# Substitutions in a minibinder against a fungal oxidoreductase

The binder covered a surface of loops and helices on an oxidoreductase from leotiomyceta, where a hydrophobic patch lay beside a stretch of polar and charged residues. All structures and outcomes here were computed rather than measured, so every effect on binding is a prediction.

The target sequence, possibly one domain of the enzyme: MSYQPLKDKVIAVTGAASGIGLATAYYLGDRGASLSLADVSEKALNEEAEKIRQKTGVKVLATVTDVSKAEDVDKWIDSTVATFGKLDGAANLAGIFIESTDNGGIAKLDENLWNLVLGVNLTGMMHCLRAQLKVISQGGSIVNASSVAGLLGSAQFPAYSTSKHGVIGLSKCAAREAGEREVRVNAIVPGEINTPMSTRSKALITKPGFGSARAIARPGEPEEVAALVGFLLGDESAFITGSVYQIDGGRIC

The starting 86-residue minibinder: SKSELLMADDLEELAAKPTKDNASRILILFNTAFNSEDKEVKRRAVEIFYKAKAKFGKDEKLPKIIAILKYYEKNGIPPVEEELAQ

Co-folded model of the target and the binder:
Amino acid sequence: MSYQPLKDKVIAVTGAASGIGLATAYYLGDRGASLSLADVSEKALNEEAEKIRQKTGVKVLATVTDVSKAEDVDKWIDSTVATFGKLDGAANLAGIFIESTDNGGIAKLDENLWNLVLGVNLTGMMHCLRAQLKVISQGGSIVNASSVAGLLGSAQFPAYSTSKHGVIGLSKCAAREAGEREVRVNAIVPGEINTPMSTRSKALITKPGFGSARAIARPGEPEEVAALVGFLLGDESAFITGSVYQIDGGRIC
Amino acid sequence: SKSELLMADDLEELAAKPTKDNASRILILFNTAFNSEDKEVKRRAVEIFYKAKAKFGKDEKLPKIIAILKYYEKNGIPPVEEELAQ
């Protein structure tokens, strides 16, 4: 019948209404986790939360959350603990990509764009880590989404790339702090994944100078990323912390 | 998808009444909708964008909204027809 390695765990997921975050929510629910889902979209989030409850039978809390706003994140994590009594893990997967190749480079960077992208992808990650680390159970696990752009620079999207490089740095700092509690913190580095965010990045990645062809000649699927996230959140990865996991079909190796 | 169409509904409601407090939600939702592979979600996002620009594009009380509307206009919101062209 069921392989439920995450039964009795309470796991928080950001970006949960679409893409990798949604696939991860389904994946974790299928494996027995109780879920605290966060996204900026109310109707989509509530619809998907109900579908997950019906499919998996697990308990799901859905909270409209803008990760760039600290008070939203604090209320979300407080509600998680109030509802479930604990937090055992988190998948911090929310992010945006709104730069284009025609932005004129760093010399013409729009400061409002810079602040928006860093505000969601990096400051928002800090908000989540801060709130989660205050309450996460001993032996818990946190997974943060970076990107191949978090390991490579690109002339086309400096704000996005900076934010994703920053996620890796923050994840390593968090891993060092949390290790004495046996709380683990790891970053994942997705390449092209078949998601809403990937449509715009597909156009940018196919331009000359954007790296080599993937060794596995296709985009990844959100469920493939969800499987890595599930492994890192589970007990089988107990000695893995502070690590950076490329999941890019061999694009940047 | 049905979830992405509901996301477009969320975007439409929020963008009809932008505030300083919901500005970043609106912009995140535009980002998600413009990047969707669902052609109807993209079409609705473009429609919502131009309605927001027409109504609030010069409202100096909402500088984040104005700045991001100008950014998308300059750097490309996908035209509905051109997302289908080669």
């Amino acid at each position: 019948m069921s392989y439920q390695p995450l039964k009795d765990k309470v796991i928080a997921v950001t970006g949960a209404a679409s893409g990798i975050g949604l696939a991860t929510a389904y994946y974790l629910g299928d494996r027995g986790a109780s879920l605290s889902l966060a996204d900026v979209s109310e109707k989509a989030l509530n619809e998907e939360a109900e579908k997950i409850r019906q499919k998996t039978g697990v308990k799901v809390l859905a909270t409209v959350t803008d990760v760039s706003k600290a008070e939203d994140v604090d209320k979300w994590i407080d509600s998680t603990v109030a509802t479930f009594g604990k937090l055992d893990g988190a998948a911090n997967l929310a992010g945006i990509f709104i730069e284009s190749t025609d932005n004129g480079g760093i010399a013409k960077l729009d400061e409002n764009l810079w602040n928006l992208v860093l505000g969601v992808n990096l400051t928002g990650m800090m908000h989540c880590l801060r709130a989660q680390l205050k309450v996460i159970s001993q032996g818990g696990s946190i997974v943060n989404a970076s990107s191949v752009a978090g390991l490579l620079g690109s002339a086309q999207f400096p704000a996005y790339s900076t934010s994703k490089h920053g996620v890796i740095g923050l994840s390593k700092c968090a891993a060092r702090e949390a290790g004495e509690r046996e709380v683990r913190v790891n970053a994942i580095v997705p390449g092209e994944i078949n998601t809403p965010m990937s449509t715009r990045s597909k156009a940018l990645i196919t331009k000359p100078g954007f790296g080599s062809a993937r060794a596995i000649a296709r985009p990844g699927e959100p469920e493939e990323v969800a499987a890595l996230v599930g492994f890192l959140l589970g007990d089988e990865s107990a000695f893995i912390t502070g690590s950076v996991y490329q999941i890019d079909g061999g694009r940047i190796c | 998808s049905k979830s992405e169409l509901l996301m477009a509904d969320d975007l439409e409601e929020l963008a009809a009444k932008p505030t300083k407090d919901n500005a970043s939600r609106i912009l995140i939702l535009f980002n998600t909708a413009f990047n969707s592979e669902d052609k109807e979600v993209k079409r609705r996002a473009v429609e919502i964008f131009y309605k927001a620009k027409a109504k609030f594009g010069k409202d100096e009380k909402l500088p984040k909204i104005i700045a991001i509307l100008k950014y998308y206009e300059k750097n490309g919101i996908p035209p509905v027809e051109e997302e289908l062209a080669q």

The binder's first helix lay along target residues Ser41 through Glu48. Its second helix covered target Val40, Ile96 and Val120, and its fourth reached target Ile98, Leu113 and Leu116. Each step made one substitution in the template, meaning the best binder design so far.

1. Lys64 to Asn increased predicted affinity. In the binder's fourth helix, the lysine had made no lasting contact with the target, whereas asparagine rested against target Leu116. A new contact need not be the cause of a gain, and removing the long, positively charged lysine may itself have helped. Asn64 entered the template.

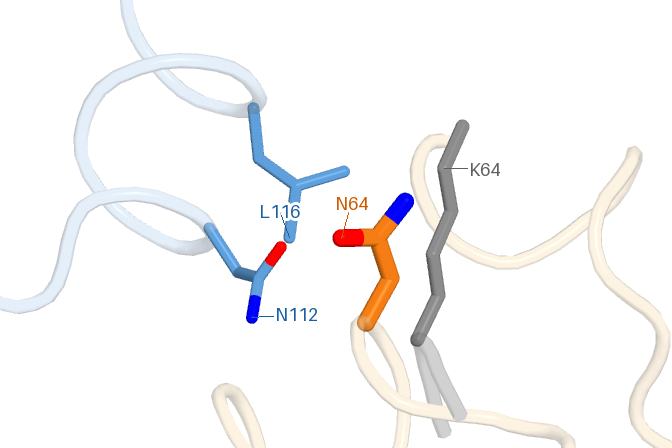
Lys64 to Asn, with the old side chain in gray, the new one in orange, and target Asn112 and Leu116 in blue. The close-ups each come from a single predicted structure, whose polar contacts are dashed; the text goes by what most predictions agree on, which may be fewer bonds.

2. Asp21 to Ser left predicted affinity about the same. This loop aspartate had only grazed target Lys69, while serine formed a hydrogen bond to it through the binder's backbone. Neither that bond nor new contacts elsewhere, with target Met197 and Leu113, brought a clear benefit, and Asp21 stayed.

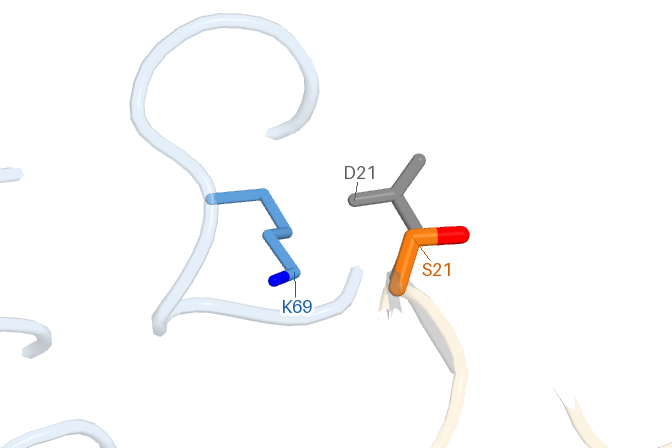
Asp21 to Ser, beside target Lys69.

3. With Leu29 to Tyr, the design was predicted to bind far more weakly. Like leucine, the tyrosine in the second helix lay against target Val40 and Ser41, and it added hydrogen bonds to their backbone. However, the first helix's contacts shifted: binder Met7 met target Ala17 and Ala44, while binder Asp10 lost its packing against target Ser41 and Glu42. The larger ring probably disturbed the neighboring fit, and the template kept leucine.

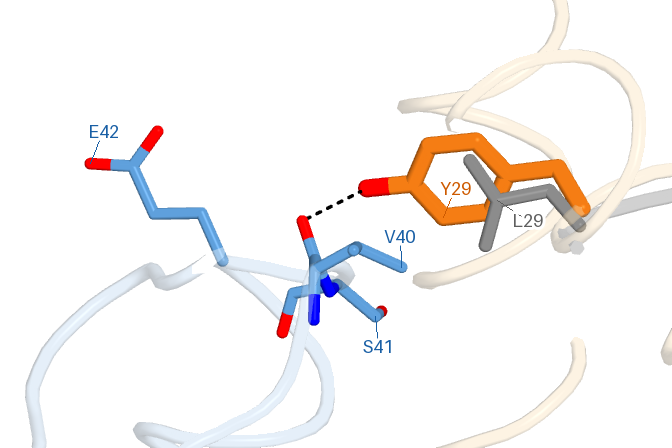
Leu29 to Tyr, with target Val40, Ser41 and Glu42.

4. Ser3 to Glu lowered predicted affinity. Near the start of the first helix, serine had formed a hydrogen bond with target Glu48. Glutamate reached target Leu22 but gave up that bond and set its own negative charge near Glu48. Exchanging a hydrogen bond for repulsion was the likely cost, and Ser3 remained.

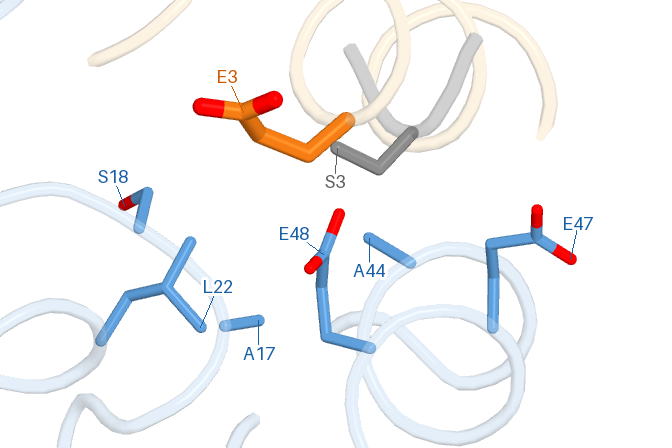
Ser3 to Glu, among target residues including Leu22, Ala44 and Glu48.

5. Ile28 to Thr made little difference to predicted affinity. From the second helix, isoleucine had touched target Val40, Ile96 and Val120. The smaller threonine, also branched close to the backbone, held Val40 and Ile96 but no longer reached Val120, suggesting that this last contact was dispensable. The template retained Ile28.

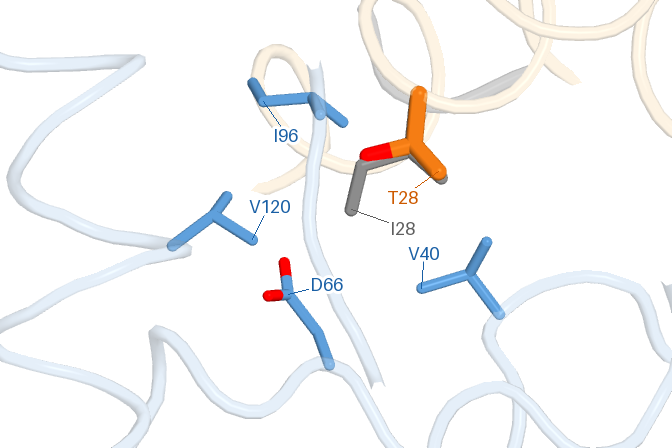
Ile28 to Thr, with target Val40, Asp66, Ile96 and Val120.

6. Thr32 to Arg gave a design expected to be a stronger binder. Threonine, in the second helix, had scarcely reached target Ser18 and Pro196. Arginine lay against Ser18 and formed a salt bridge with target Asp39, so its length and positive charge plausibly engaged an acidic group that threonine could not. Binder Asp10 also gained a hydrogen bond to the backbone of target Ala44. Arg32 was carried forward alongside Asn64.

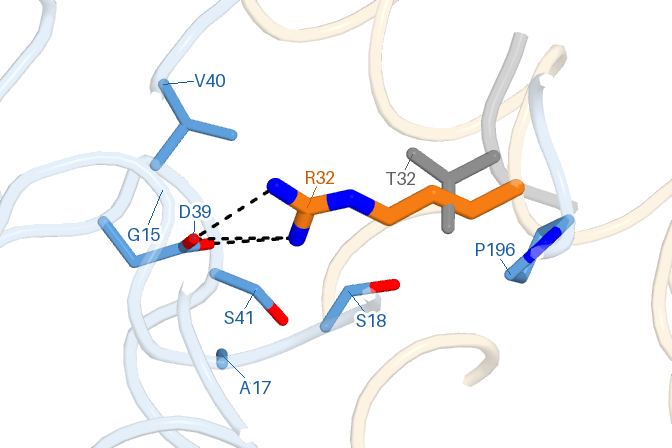
Thr32 to Arg, near target Ser18, Asp39 and Pro196.

7. Predicted affinity decreased with Asp10 to Val. From the first helix, aspartate had formed hydrogen bonds to target Ser41 and the backbone of Glu42, Lys43 and Ala44, plus a salt bridge with Lys43. Valine merely leaned on Lys43. A carboxylate suits the exposed backbone NH groups at the start of a helix, as in this part of the target, and losing that pairing probably explained the decline. Asp10 was kept.

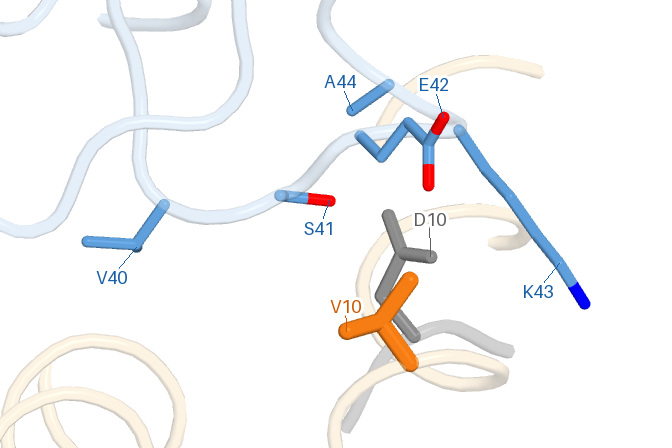
Asp10 to Val, with target residues Val40 through Ala44.

8. Arg32 to Glu was expected to make a weaker binder. Glutamate formed a hydrogen bond with target Ser18, but the salt bridge to target Asp39 gave way to neighboring negative charges. The new bond apparently could not offset the charge reversal, and arginine stayed.

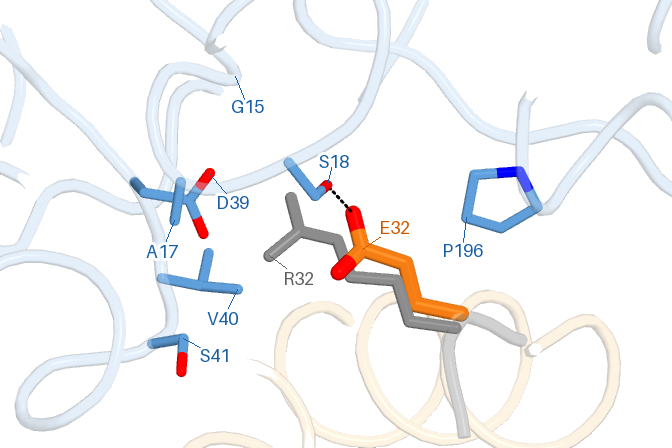
Arg32 to Glu, near target Ser18 and Asp39.

9. After Asn64 to Trp, predicted affinity was essentially unchanged. Tryptophan lost asparagine's contact with target Leu116 and only brushed target Asn112. This suggested that the gain in step 1 had depended little on touching Leu116. The template kept Asn64.

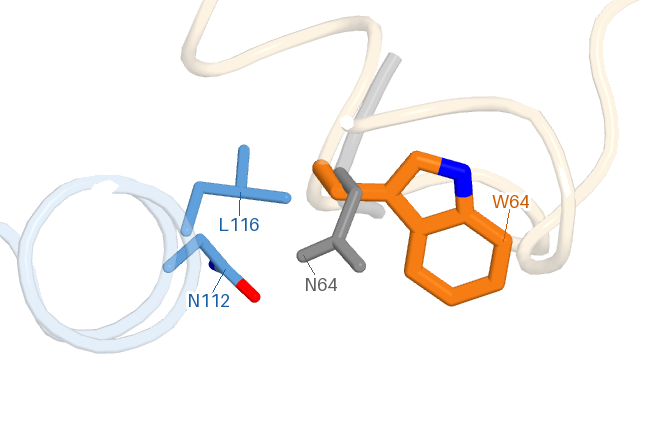
Asn64 to Trp, beside target Asn112 and Leu116.

10. The Ile28 to Trp design was predicted to bind more weakly. Tryptophan preserved the contacts with target Val40, Ile96 and Val120 and added Ala94, while binder Asp10 lost its hydrogen bond to target Ala44. The bulky ring may have crowded the hydrophobic patch, since touching more residues does not ensure a better fit. The substitution was dropped.

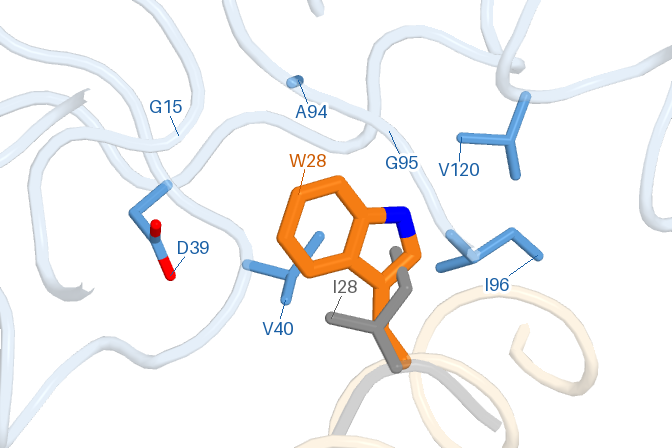
Ile28 to Trp, among target residues including Val40, Ala94, Ile96 and Val120.

11. Asp21 to Asn had no appreciable effect on predicted affinity. In the current template, aspartate formed a salt bridge with target Lys69, whereas neutral asparagine made only glancing contact with target Asp66 and Lys69. The bridge seemed to contribute little, as is common when water competes for charged groups. Asp21 again remained.

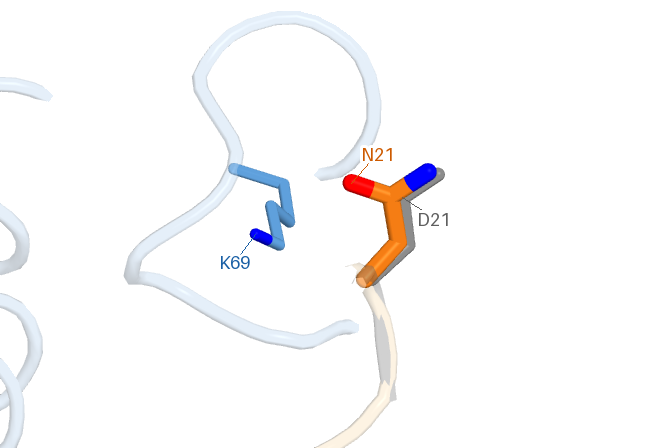
Asp21 to Asn, beside target Lys69.

12. With Asn64 to Gly, the design was predicted to bind about as tightly as the template. Lacking a side chain, glycine gave up the packing against target Leu116 and only skimmed it and Asn112. Because asparagine, tryptophan and glycine fared alike, the earlier benefit most likely came from removing lysine. Asn64 was retained.

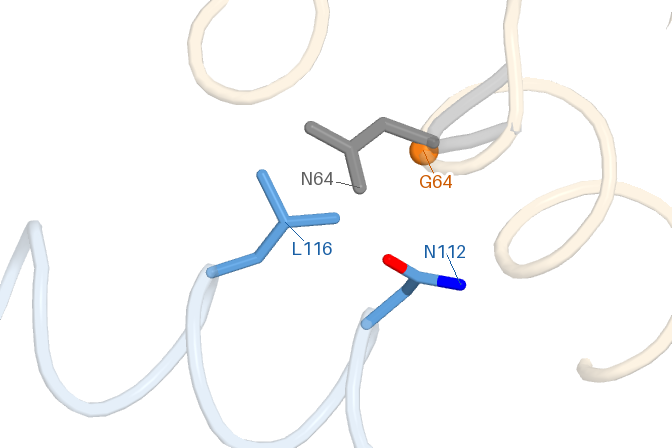
Asn64 to Gly, with target Asn112 and Leu116.

13. Predicted affinity held steady with Arg25 to Lys. Both of these second-helix side chains lay against target Val40 and Asp66, but lysine lacked arginine's hydrogen bond to the Val40 backbone. A long, positive side chain appeared sufficient here without that bond. The template did not change.

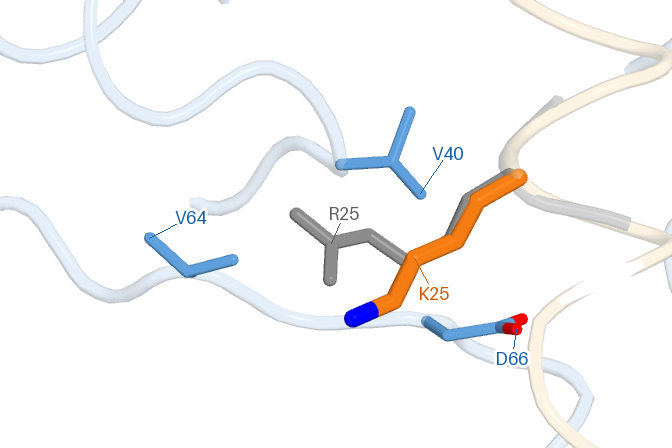
Arg25 to Lys, with target Val40, Val64 and Asp66.

14. Arg32 to Lys decreased predicted affinity. Lysine preserved the salt bridge with target Asp39 but lost the contact with target Ser18. Elsewhere, the fourth helix gained contacts, while hydrogen bonds disappeared from binder Asp10 to target Ser41 and Ala44, and from binder Ser24 to target Ser68. Charge alone therefore seemed insufficient, and arginine's broad, flat end group may have fitted the site better. Arg32 stayed.

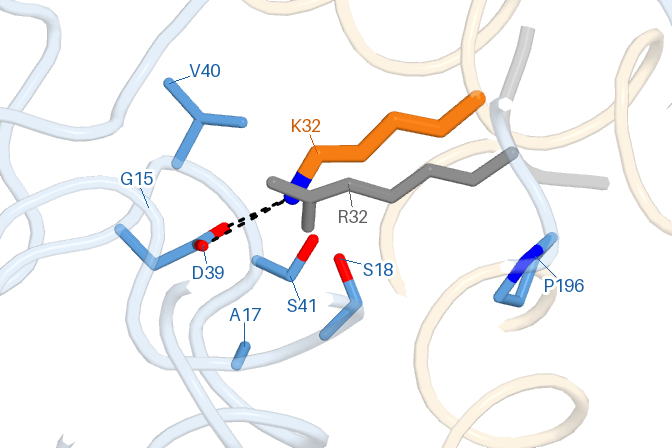
Arg32 to Lys, near target Ser18, Asp39 and Ser41.

15. For Ile28 to Phe, predicted affinity was lower. Phenylalanine kept isoleucine's partners, target Val40, Ile96 and Val120, and also touched Gly95, so no lost contact explained the result. With tryptophan also unfavorable and threonine tolerated, limited room for an aromatic ring was the simplest inference. Ile28 was retained.

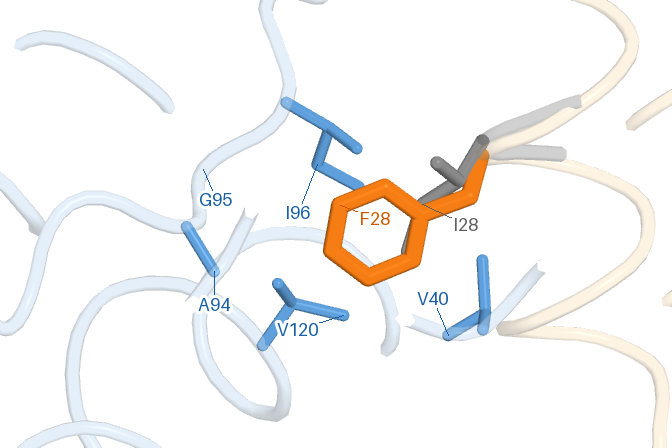
Ile28 to Phe, with target Val40, Ala94, Gly95, Ile96 and Val120.

16. Asn31 to Met left predicted affinity roughly where it was. In the second helix, asparagine had made only faint contact with target Phe97, Met197 and Arg200. Methionine settled against target Ile96 and Phe97, but binder Ser24 lost its hydrogen bond to target Asp66. These changes may have offset each other, and the substitution was not adopted.

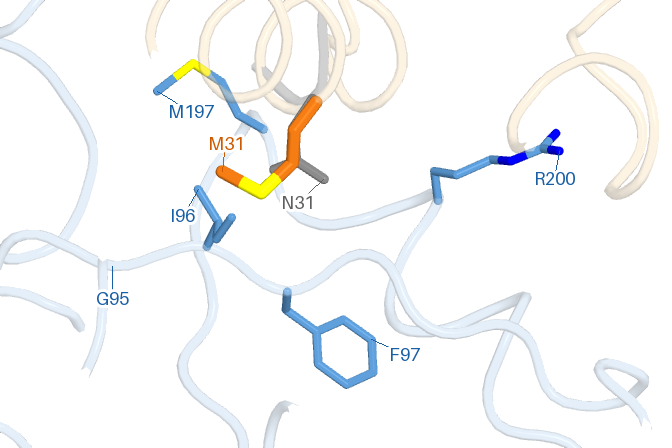
Asn31 to Met, near target Ile96, Phe97, Met197 and Arg200.

The best design combined Lys64 to Asn with Thr32 to Arg. It was predicted to bind far more tightly than the starting design, and its interface was modeled with confidence.

The final sequence: SKSELLMADDLEELAAKPTKDNASRILILFNRAFNSEDKEVKRRAVEIFYKAKAKFGKDEKLPNIIAILKYYEKNGIPPVEEELAQ

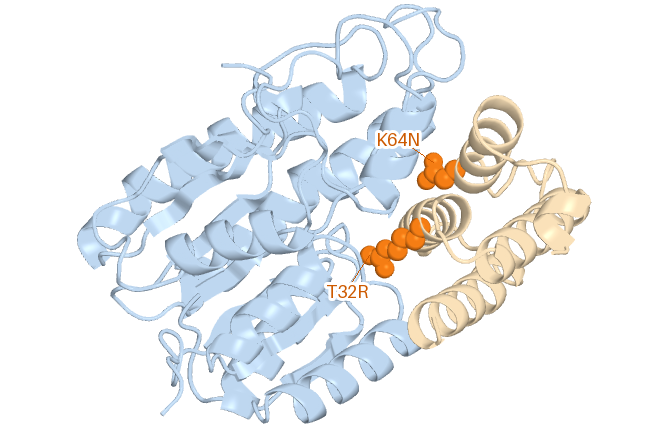
The final complex, with the target in pale blue, the binder in pale orange, and binder Arg32 and Asn64 as orange spheres.

Against this target, the predictions favored well-matched polar groups at three binder positions: arginine at 32, reaching target Asp39 and Ser18; aspartate at 10, bonding to target Ser41 and the backbone just after it; and serine at 3, bonding to target Glu48. On the hydrophobic patch, they favored moderately sized side chains, with leucine at binder position 29 and isoleucine or the smaller threonine at 28. Binder Leu27, Ile68 and Tyr71 also covered hydrophobic target residues, although their importance went untested.

Binder positions 21, 25 and 31 tolerated the substitutions tried, and position 64 did similarly well with each replacement for lysine. The choices to avoid, according to the predictions, were that lysine, aromatic rings at 28 or 29, acidic side chains facing target Asp39 or Glu48, valine in place of Asp10, and even the seemingly conservative lysine in place of Arg32.